Engineer: Which surface of the target does the binder cover? The target is the C-terminal domain of a TetR family transcriptional regulator from Methylophaga, and the binder is an 87-residue minibinder.

Target: MIVFLLNTQHSPITRIRHYLEAGLQRIEAGQCKRGCLIGTLGQELSSQNETFRSRLDAVFETWKQQFSRCLQAAIHDGELPDDADIGALAEFLLSGWQGAILRAKMQQNVAPIRAFIHLMFKHVLTNQTARIE

Starting design: SYTEEDVELVNKYVELSKKMPNLSEKVINFIKRFEEKGFEDPELEDALYEAGMDIKKYLINKKNKGEDVDEVLELLDVTGKIGLKFA

Structure prediction before any mutation:
């Protein structure tokens, strides 16, 4: 799914939207039976082995950096404010995505993922100055 | 399709798996699916997930026995990196 973040035919914010929507469709097709492999391993093993905790954290940092590149491009395109906190946004995006997948598995439907995507693009990944005008 | 880096990750997965004396049937299934259809197999992500859960159990068992877990940890790291292609 990282290929969606690289598709320069779309704006940076639209790339992130397509990424999350593709994930929603995949989880829905799988009937919400499985969570995220990487997230599941992280939750179960991070407190049990320091070496694994550190290595899995590095995998998540790599994942977060894919979003960060796209968010940086969004600043350059005017889709986000010039002073947007990319690190905080990328961390929140990754963490919220993981939480939405967790809840979708528990509820056996994608409503938590739909809500996450809706709120993310309505309230978080916006250029508020441009919207006011 | 997939890149040279993607192929190298799976090659490393196979190499590490061969070093483990009680190789899970789920790990073998993932390898067979990849060899047959590569990343185009619609069941590949599920096969990776099932294998990952068995490797996790293997890690916990070796840790509880006080055995060296370094290669199992490397296999899980590679598993996570392959899983990132589906993320």
């Amino acid at each position: 799914m990282i290929v969606f973040l690289l598709n320069t035919q779309h704006s940076p914010i639209t790339r992130i939207r397509h990424y999350l929507e593709a994930g929603l469709q995949r989880i829905e097709a799988g009937q919400c039976k499985r969570g995220c492999l990487i997230g599941t391993l992280g939750q179960e093993l991070s407190s049990q082995n320091e070496t694994f905790r550190s290595r899995l954290d590095a995998v998540f940092e790599t994942w977060k950096q894919q979003f960060s590149r796209c968010l940086q491009a969004a600043i350059h395109d005017g889709e986000l404010p010039d002073d947007a906190d990319i690190g905080a946004l990328a961390e929140f995006l990754l963490s919220g995505w993981q939480g939405a997948i967790l809840r979708a598995k528990m509820q056996q439907n994608v409503a938590p993922i739909r809500a996450f995507i809706h709120l993310m693009f309505k309230h978080v990944l916006t250029n508020q100055t441009a919207r006011i005008e | 399709s997939y890149t040279e880096e993607d192929v190298e990750l799976v090659n490393k997965y196979v190499e590490l798996s061969k070093k483990m004396p009680n190789l899970s049937e789920k790990v073998i299934n993932f390898i067979k699916r990849f060899e047959e259809k590569g990343f185009e197999d619609p069941e590949l992500e599920d096969a990776l997930y099932e294998a990952g859960m068995d490797i996790k159990k293997y890690l916990i068992n070796k840790k509880n026995k006080g055995e060296d877990v370094d290669e199992v940890l490397e296999l899980l790291d590679v598993t996570g990196k392959i899983g990132l292609k589906f993320a």

Analyst: It covers a mostly helical face, with hydrophobic L37, I38, L41, L45, F52 and W63 bordered by charged R26, R34, E44 and R55. The binder meets it mainly through helices 3 and 4. All structures and binding outcomes here are computed estimates, presumably sensible but never measured.

Engineer: The first trial is G80L, in the binder's helix 4. What happens?

Analyst: The result is expected to be a stronger binder. Glycine only grazes the target's I38 and V59, whereas leucine nestles among I38, L41, F52, L56 and V59. It probably fills a hydrophobic hollow that glycine leaves empty. The binder's K63 also gains a hydrogen bond to the target's Q48. G80L is carried forward.

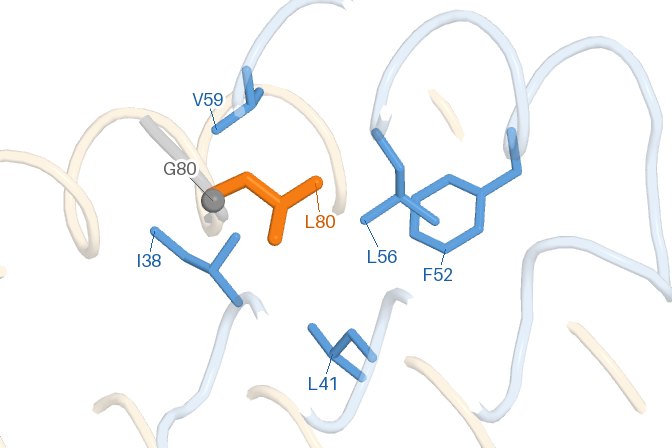
G80L beside the target's I38, L41, F52, L56 and V59, with the old side chain gray, the new one orange and target residues blue. Throughout, dashed lines are the polar contacts of just the one model drawn; the text goes by what most predictions agree on, which may be fewer bonds.

Engineer: And L80M at the same position?

Analyst: Predicted binding is about the same. Methionine touches the same target residues, so a flexible hydrophobic chain of similar size seems to serve equally well. Leucine stays.

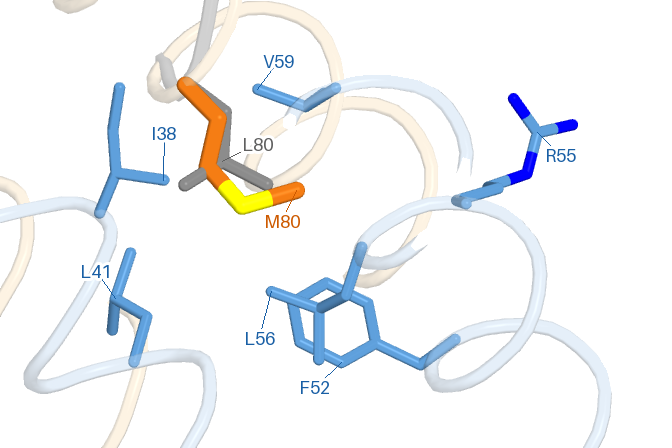
L80M with the target's I38, L41, F52, L56 and V59.

Engineer: What about A87Q, at the binder's C-terminus?

Analyst: It should bind about as well as the best design so far. Both residues rest on the target's W63 and make backbone hydrogen bonds with its M1 and I2. Glutamine's backbone adds one to the target's Y19, without evident benefit, so alanine remains.

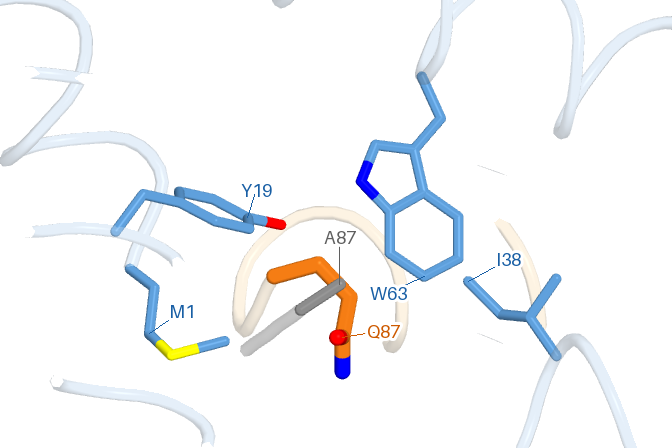
A87Q near the target's M1, Y19 and W63.

Engineer: How does L80W fare?

Analyst: This is expected to be a weaker binder. Tryptophan keeps the target's L41, L56 and V59 and reaches R55, but loses I38 and F52. The rigid ring is probably too bulky to sit where leucine and methionine do. It is not kept.

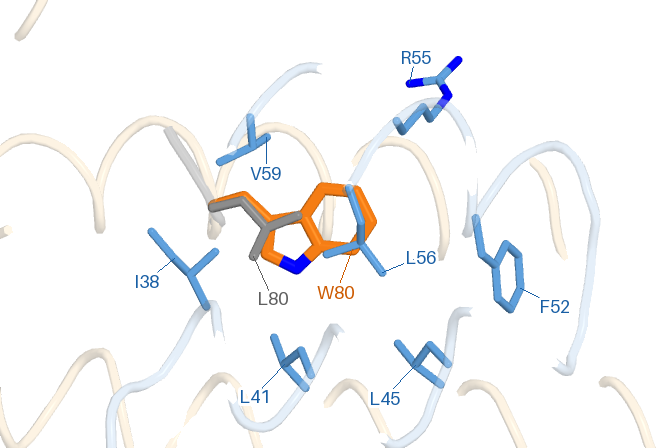
L80W among the target's I38, L41, F52, R55, L56 and V59.

Engineer: What does L73I do, earlier in helix 4?

Analyst: It gives what is expected to be a stronger binder. Leucine and isoleucine both lie against the target's N49 and F52, so the contacts don't explain the gain, though branching nearer the backbone may fit better. The best design so far now carries G80L/L73I.

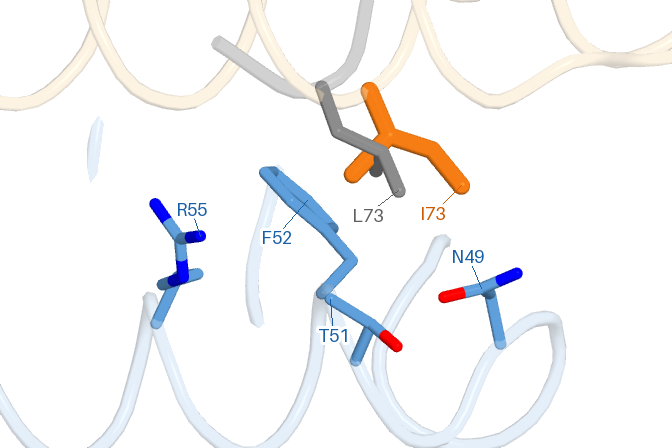
L73I beside the target's N49, T51, F52 and R55.

Engineer: And the same substitution in a binder loop, L23I?

Analyst: No real change in binding is predicted. Neither residue has a lasting contact with the target. The binder's Y49 loses touch with the target's G35, apparently harmlessly. L23 is retained.

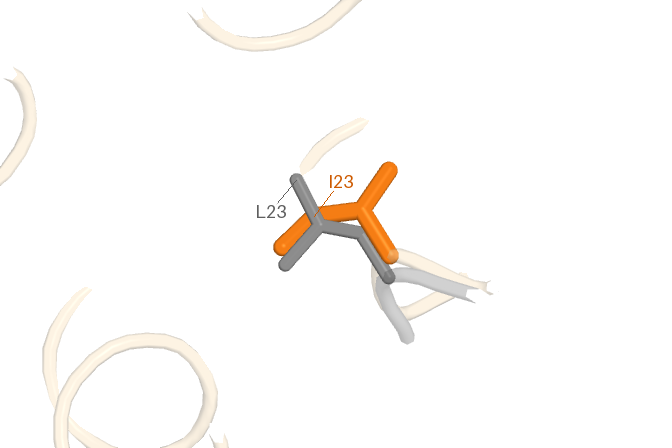
L23I, with no target residue near enough to be drawn.

Engineer: What comes of Y49L, in helix 3?

Analyst: A far weaker binder is expected. Tyrosine lies along the target's R34, G35 and C36 loop and against L37. Leucine holds L37 and picks up T40 but leaves the loop, which suggests that the broad ring is needed to cover it. Elsewhere the binder loses M53's contact with the target's L41 and F86's backbone bond to its M1, and a new salt bridge from the binder's E74 to R55 doesn't compensate. Tyrosine stays.

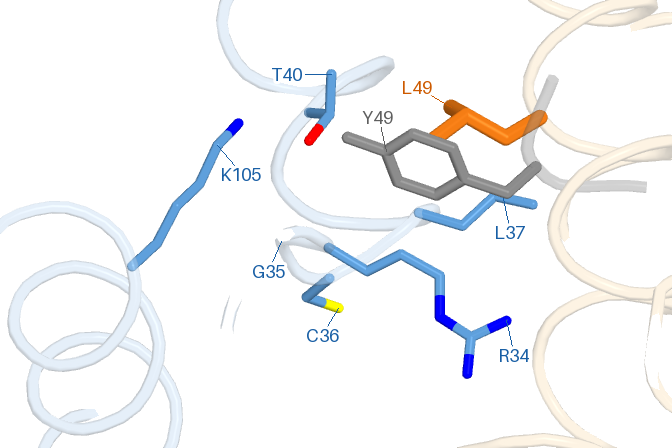
Y49L with the target's R34, G35, C36, L37 and T40.

Engineer: How about M53E, one turn along?

Analyst: The prediction is a weaker binder. Methionine leans on the target's T40 and L41. Glutamate gives up both and puts a negative charge near the target's E44, so lost packing and repulsion probably both count against it. The substitution is dropped.

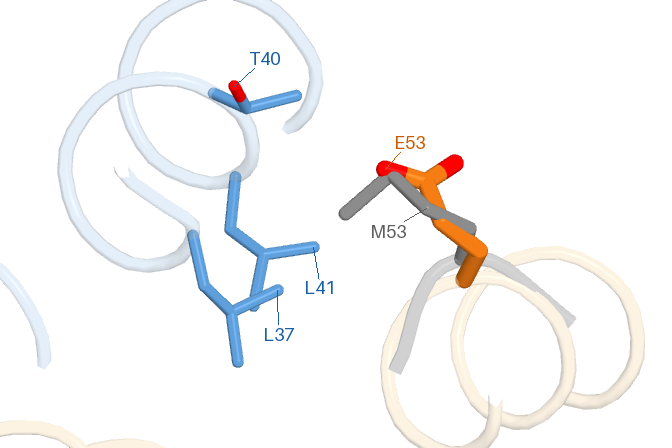
M53E next to the target's L37, T40 and L41.

Engineer: What is the outcome of K56W, also in helix 3?

Analyst: Binding is expected to weaken. Lysine does double duty: its carbon chain lies against the target's L41, E44 and L45, and its charged tip forms a salt bridge with E44. Tryptophan keeps those neighbours but has no charge to offer, the likely cost. Lysine remains.

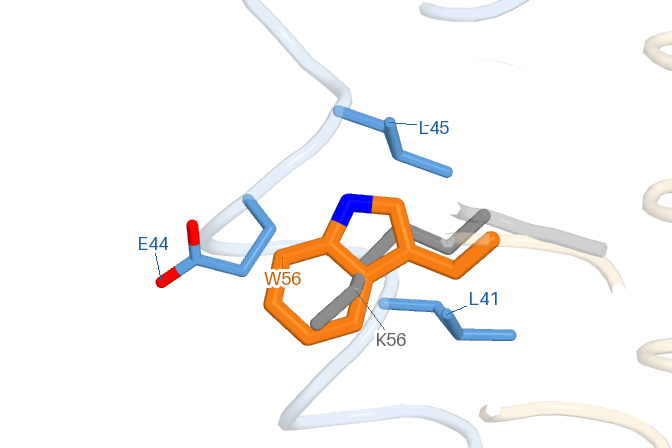
K56W against the target's L41, E44 and L45.

Engineer: And tryptophan in helix 4, I73W?

Analyst: That design is expected to be neither a stronger nor a weaker binder. The ring keeps the target's N49 and F52 and extends to L45 and Q48, while the binder's K63 loses its hydrogen bond to the Q48 backbone. Gain and loss may cancel. Isoleucine stays.

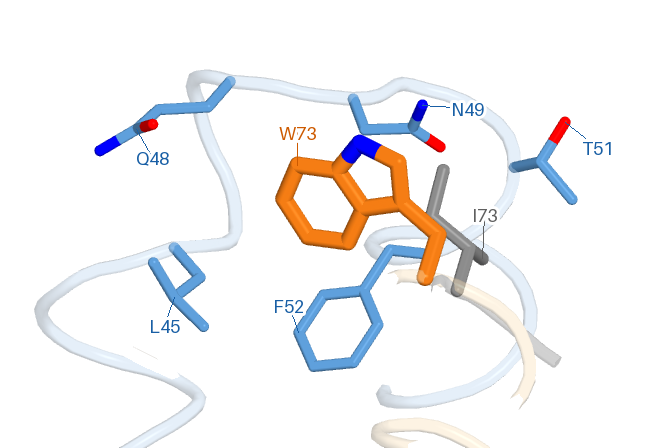
I73W with the target's L45, Q48, N49 and F52.

Engineer: Back at position 56, what does K56Y give?

Analyst: It is expected to make a weaker binder. Tyrosine touches the same target residues as lysine and hydrogen-bonds to E44, but a neutral hydroxyl seems a poor replacement for the salt bridge. The binder's M53 and L76 also lose contact with the target's L41. It is set aside.

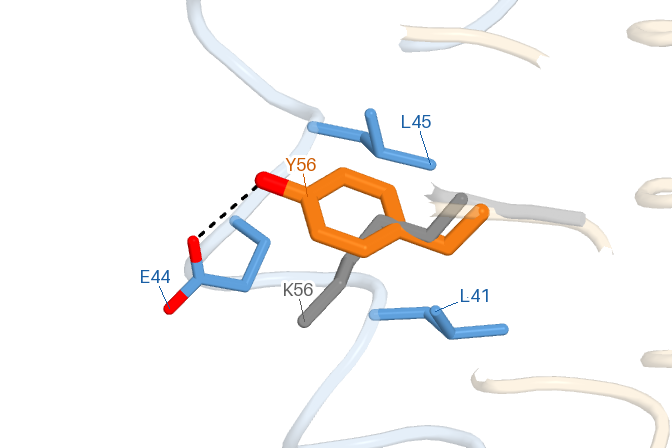
K56Y beside the target's L41, E44 and L45.

Engineer: How does Y49W compare?

Analyst: It comes out level in predicted binding. Tryptophan covers the target's R34, G35, C36 and L37 as tyrosine does, and adds T40. That supports the idea that a broad aromatic surface matters more here than tyrosine's hydroxyl. With no advantage, it is not adopted.

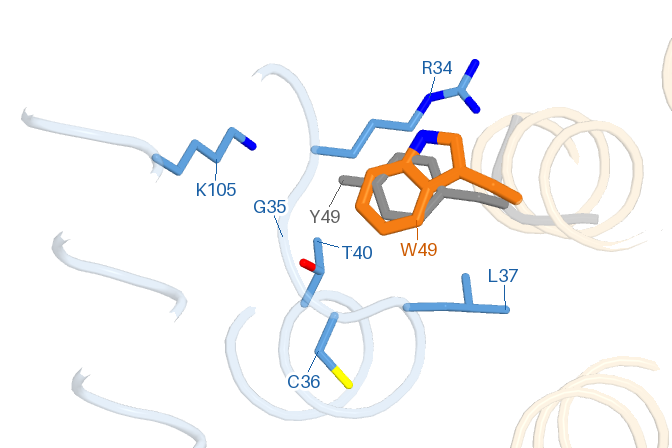
Y49W along the target's R34, G35, C36, L37 and T40.

Engineer: What about L59R, later in helix 3?

Analyst: A weaker binder is the expectation. Leucine makes a hydrophobic contact with the target's L45. Arginine trades it for a hydrogen bond to the target's Q48, and the binder's K63 loses its own bonds to that residue. Arginine seems to displace an existing partner while giving up packing. Leucine is kept.

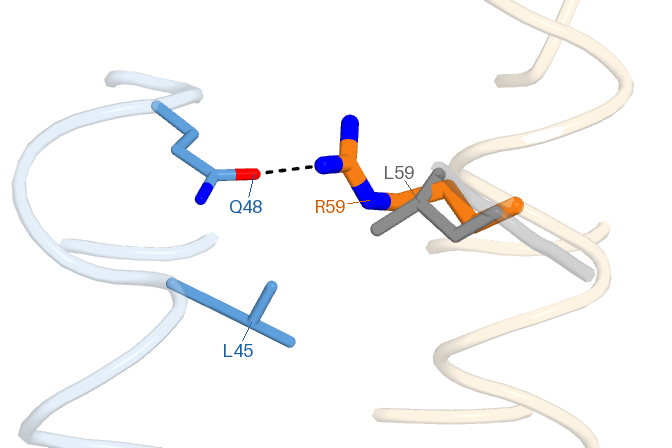
L59R near the target's L45 and Q48.

Engineer: And K56R?

Analyst: Predicted binding holds steady. Arginine preserves both the salt bridge to the target's E44 and the contact with L41 and L45. The binder's L76 loses L41 here, as it does with tryptophan and tyrosine, so charge is the likelier thing separating these outcomes. K56 stays.

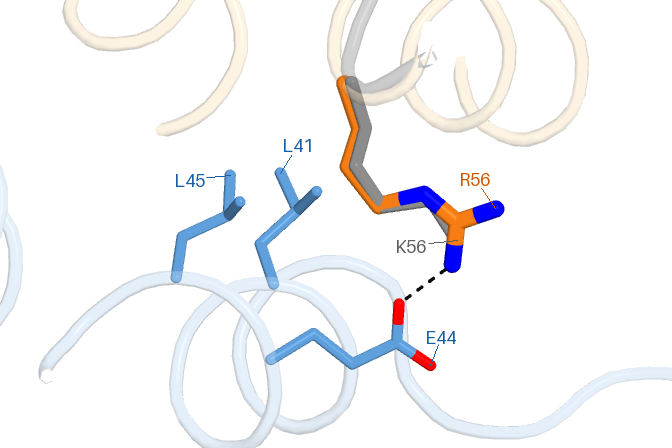
K56R with the target's L41, E44 and L45.

Engineer: What happens with E45Y, earlier in helix 3?

Analyst: The design is expected to bind much as before. Glutamate's salt bridge to the target's R26 goes, while tyrosine rests against the target's L37 and hydrogen-bonds to its backbone. It looks like an even trade, and glutamate remains.

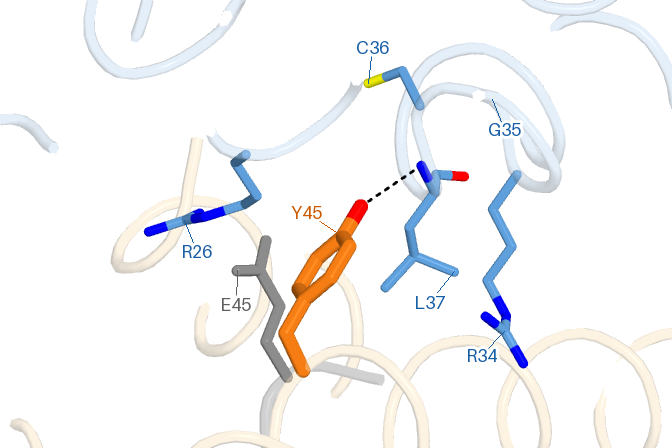
E45Y near the target's R26, R34 and L37.

Engineer: At the C-terminus again, how does A87L do?

Analyst: It is expected to be a much weaker binder. Leucine keeps alanine's contacts and adds the target's I38. However, the binder's L84 loses the target's T62 and W63, and its F86 loses a backbone bond to the target's M1. Since glutamine is tolerated, size alone is an unlikely cause; leucine's branched shape, reaching toward I38, may unseat the end of the helix. Alanine stays.

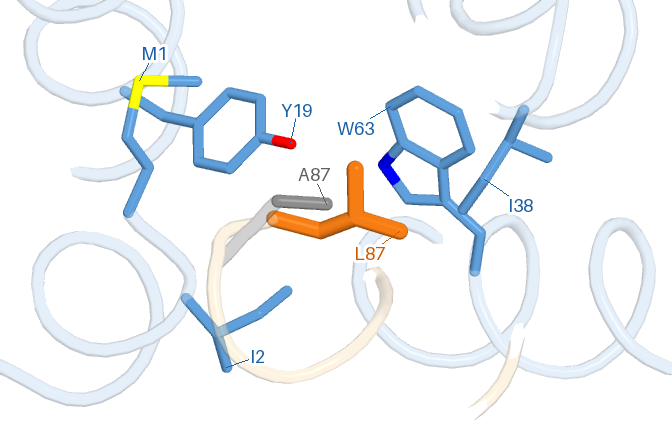
A87L among the target's M1, I2, I38 and W63.

Engineer: What does E74D do, in helix 4?

Analyst: A far stronger binder is expected. Neither glutamate nor aspartate contacts the target consistently, so any effect is presumably indirect. The binder's L59 gains the target's F52, and its I60 and K63 settle against Q48. Meanwhile M53 loses the target's L41, I73 loses N49, and K63 loses its bond to the Q48 backbone. The helices may sit a little differently, but these shifts don't clearly account for so large a gain. The best design so far becomes G80L/L73I/E74D.

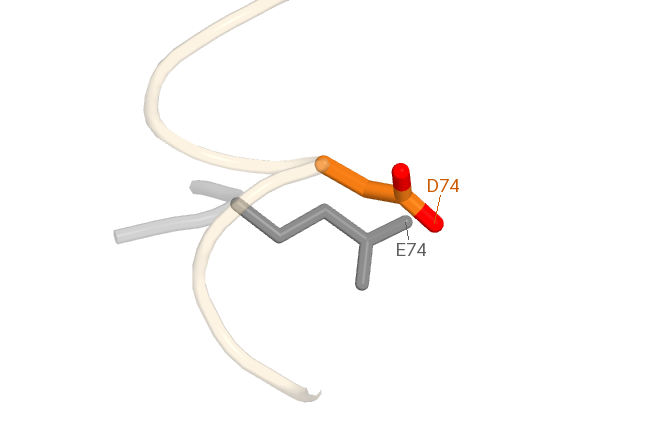
E74D, with no target residue within drawing range.

Engineer: And E45Y on this background?

Analyst: This time the model points to a weaker binder. The binder's E45 now forms salt bridges with both R26 and R34 of the target. Tyrosine touches R26 and L37 and bonds to the L37 backbone, but cannot pair with either charge. Although the binder's E50 picks up a salt bridge to R34, glutamate at 45 apparently has more to lose than before, and it is retained.

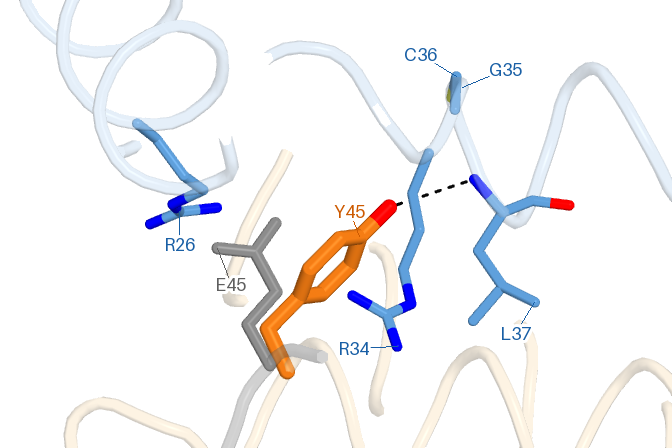
E45Y beside the target's R26, R34 and L37.

Engineer: What is the result of Y49N?

Analyst: Expect a far weaker binder. The small, polar asparagine touches only the target's L37, leaving R34, G35 and C36. The binder's L48, L59 and I60 also lose contacts with L37, F52 and Q48 respectively, and gains elsewhere, including a salt bridge from its D74 to R55, don't make up for it. As with leucine, losing the ring is the likely cause. Tyrosine stays.

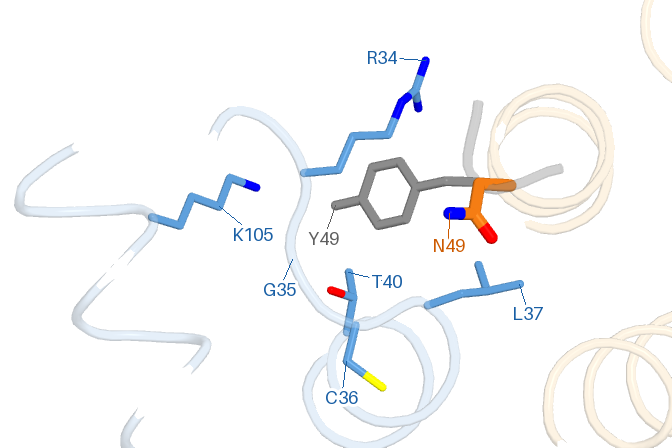
Y49N with the target's R34, G35, C36 and L37.

Engineer: Which design is best overall?

Analyst: The one carrying G80L/L73I/E74D. It is expected to be a far stronger binder than the starting design, and its interface is predicted with confidence.

Final design: SYTEEDVELVNKYVELSKKMPNLSEKVINFIKRFEEKGFEDPELEDALYEAGMDIKKYLINKKNKGEDVDEVIDLLDVTLKIGLKFA

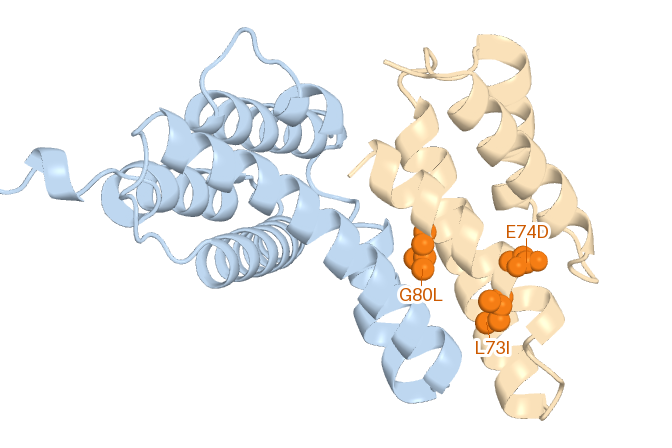
The final complex, with the target pale blue, the binder pale orange and side chains that differ from the start as orange spheres.

Engineer: So what does this target want from a binder?

Analyst: The predictions favor a medium hydrophobic side chain, leucine or methionine, at binder position 80, in the hollow by the target's I38, L56 and V59. They favor a large aromatic at 49 over the target's R34 to L37 stretch, and lysine or arginine at 56 facing E44. Glutamate suits 45, particularly when it reaches both R26 and R34. Hydrophobic residues suit 53, 59 and 73, with isoleucine preferred to leucine at 73. At the end of helix 4, L84 and an alanine or glutamine at 87 sit against the target's W63. Aspartate is strongly favored at 74, for reasons the contacts leave unclear.

The predictions argue against glycine or tryptophan at 80, leucine or asparagine at 49, aromatics at 56, an acid at 53 near the target's E44, arginine at 59 and leucine at 87. In these models, a new contact is worth little when it costs a salt bridge or disturbs neighbours that already fit.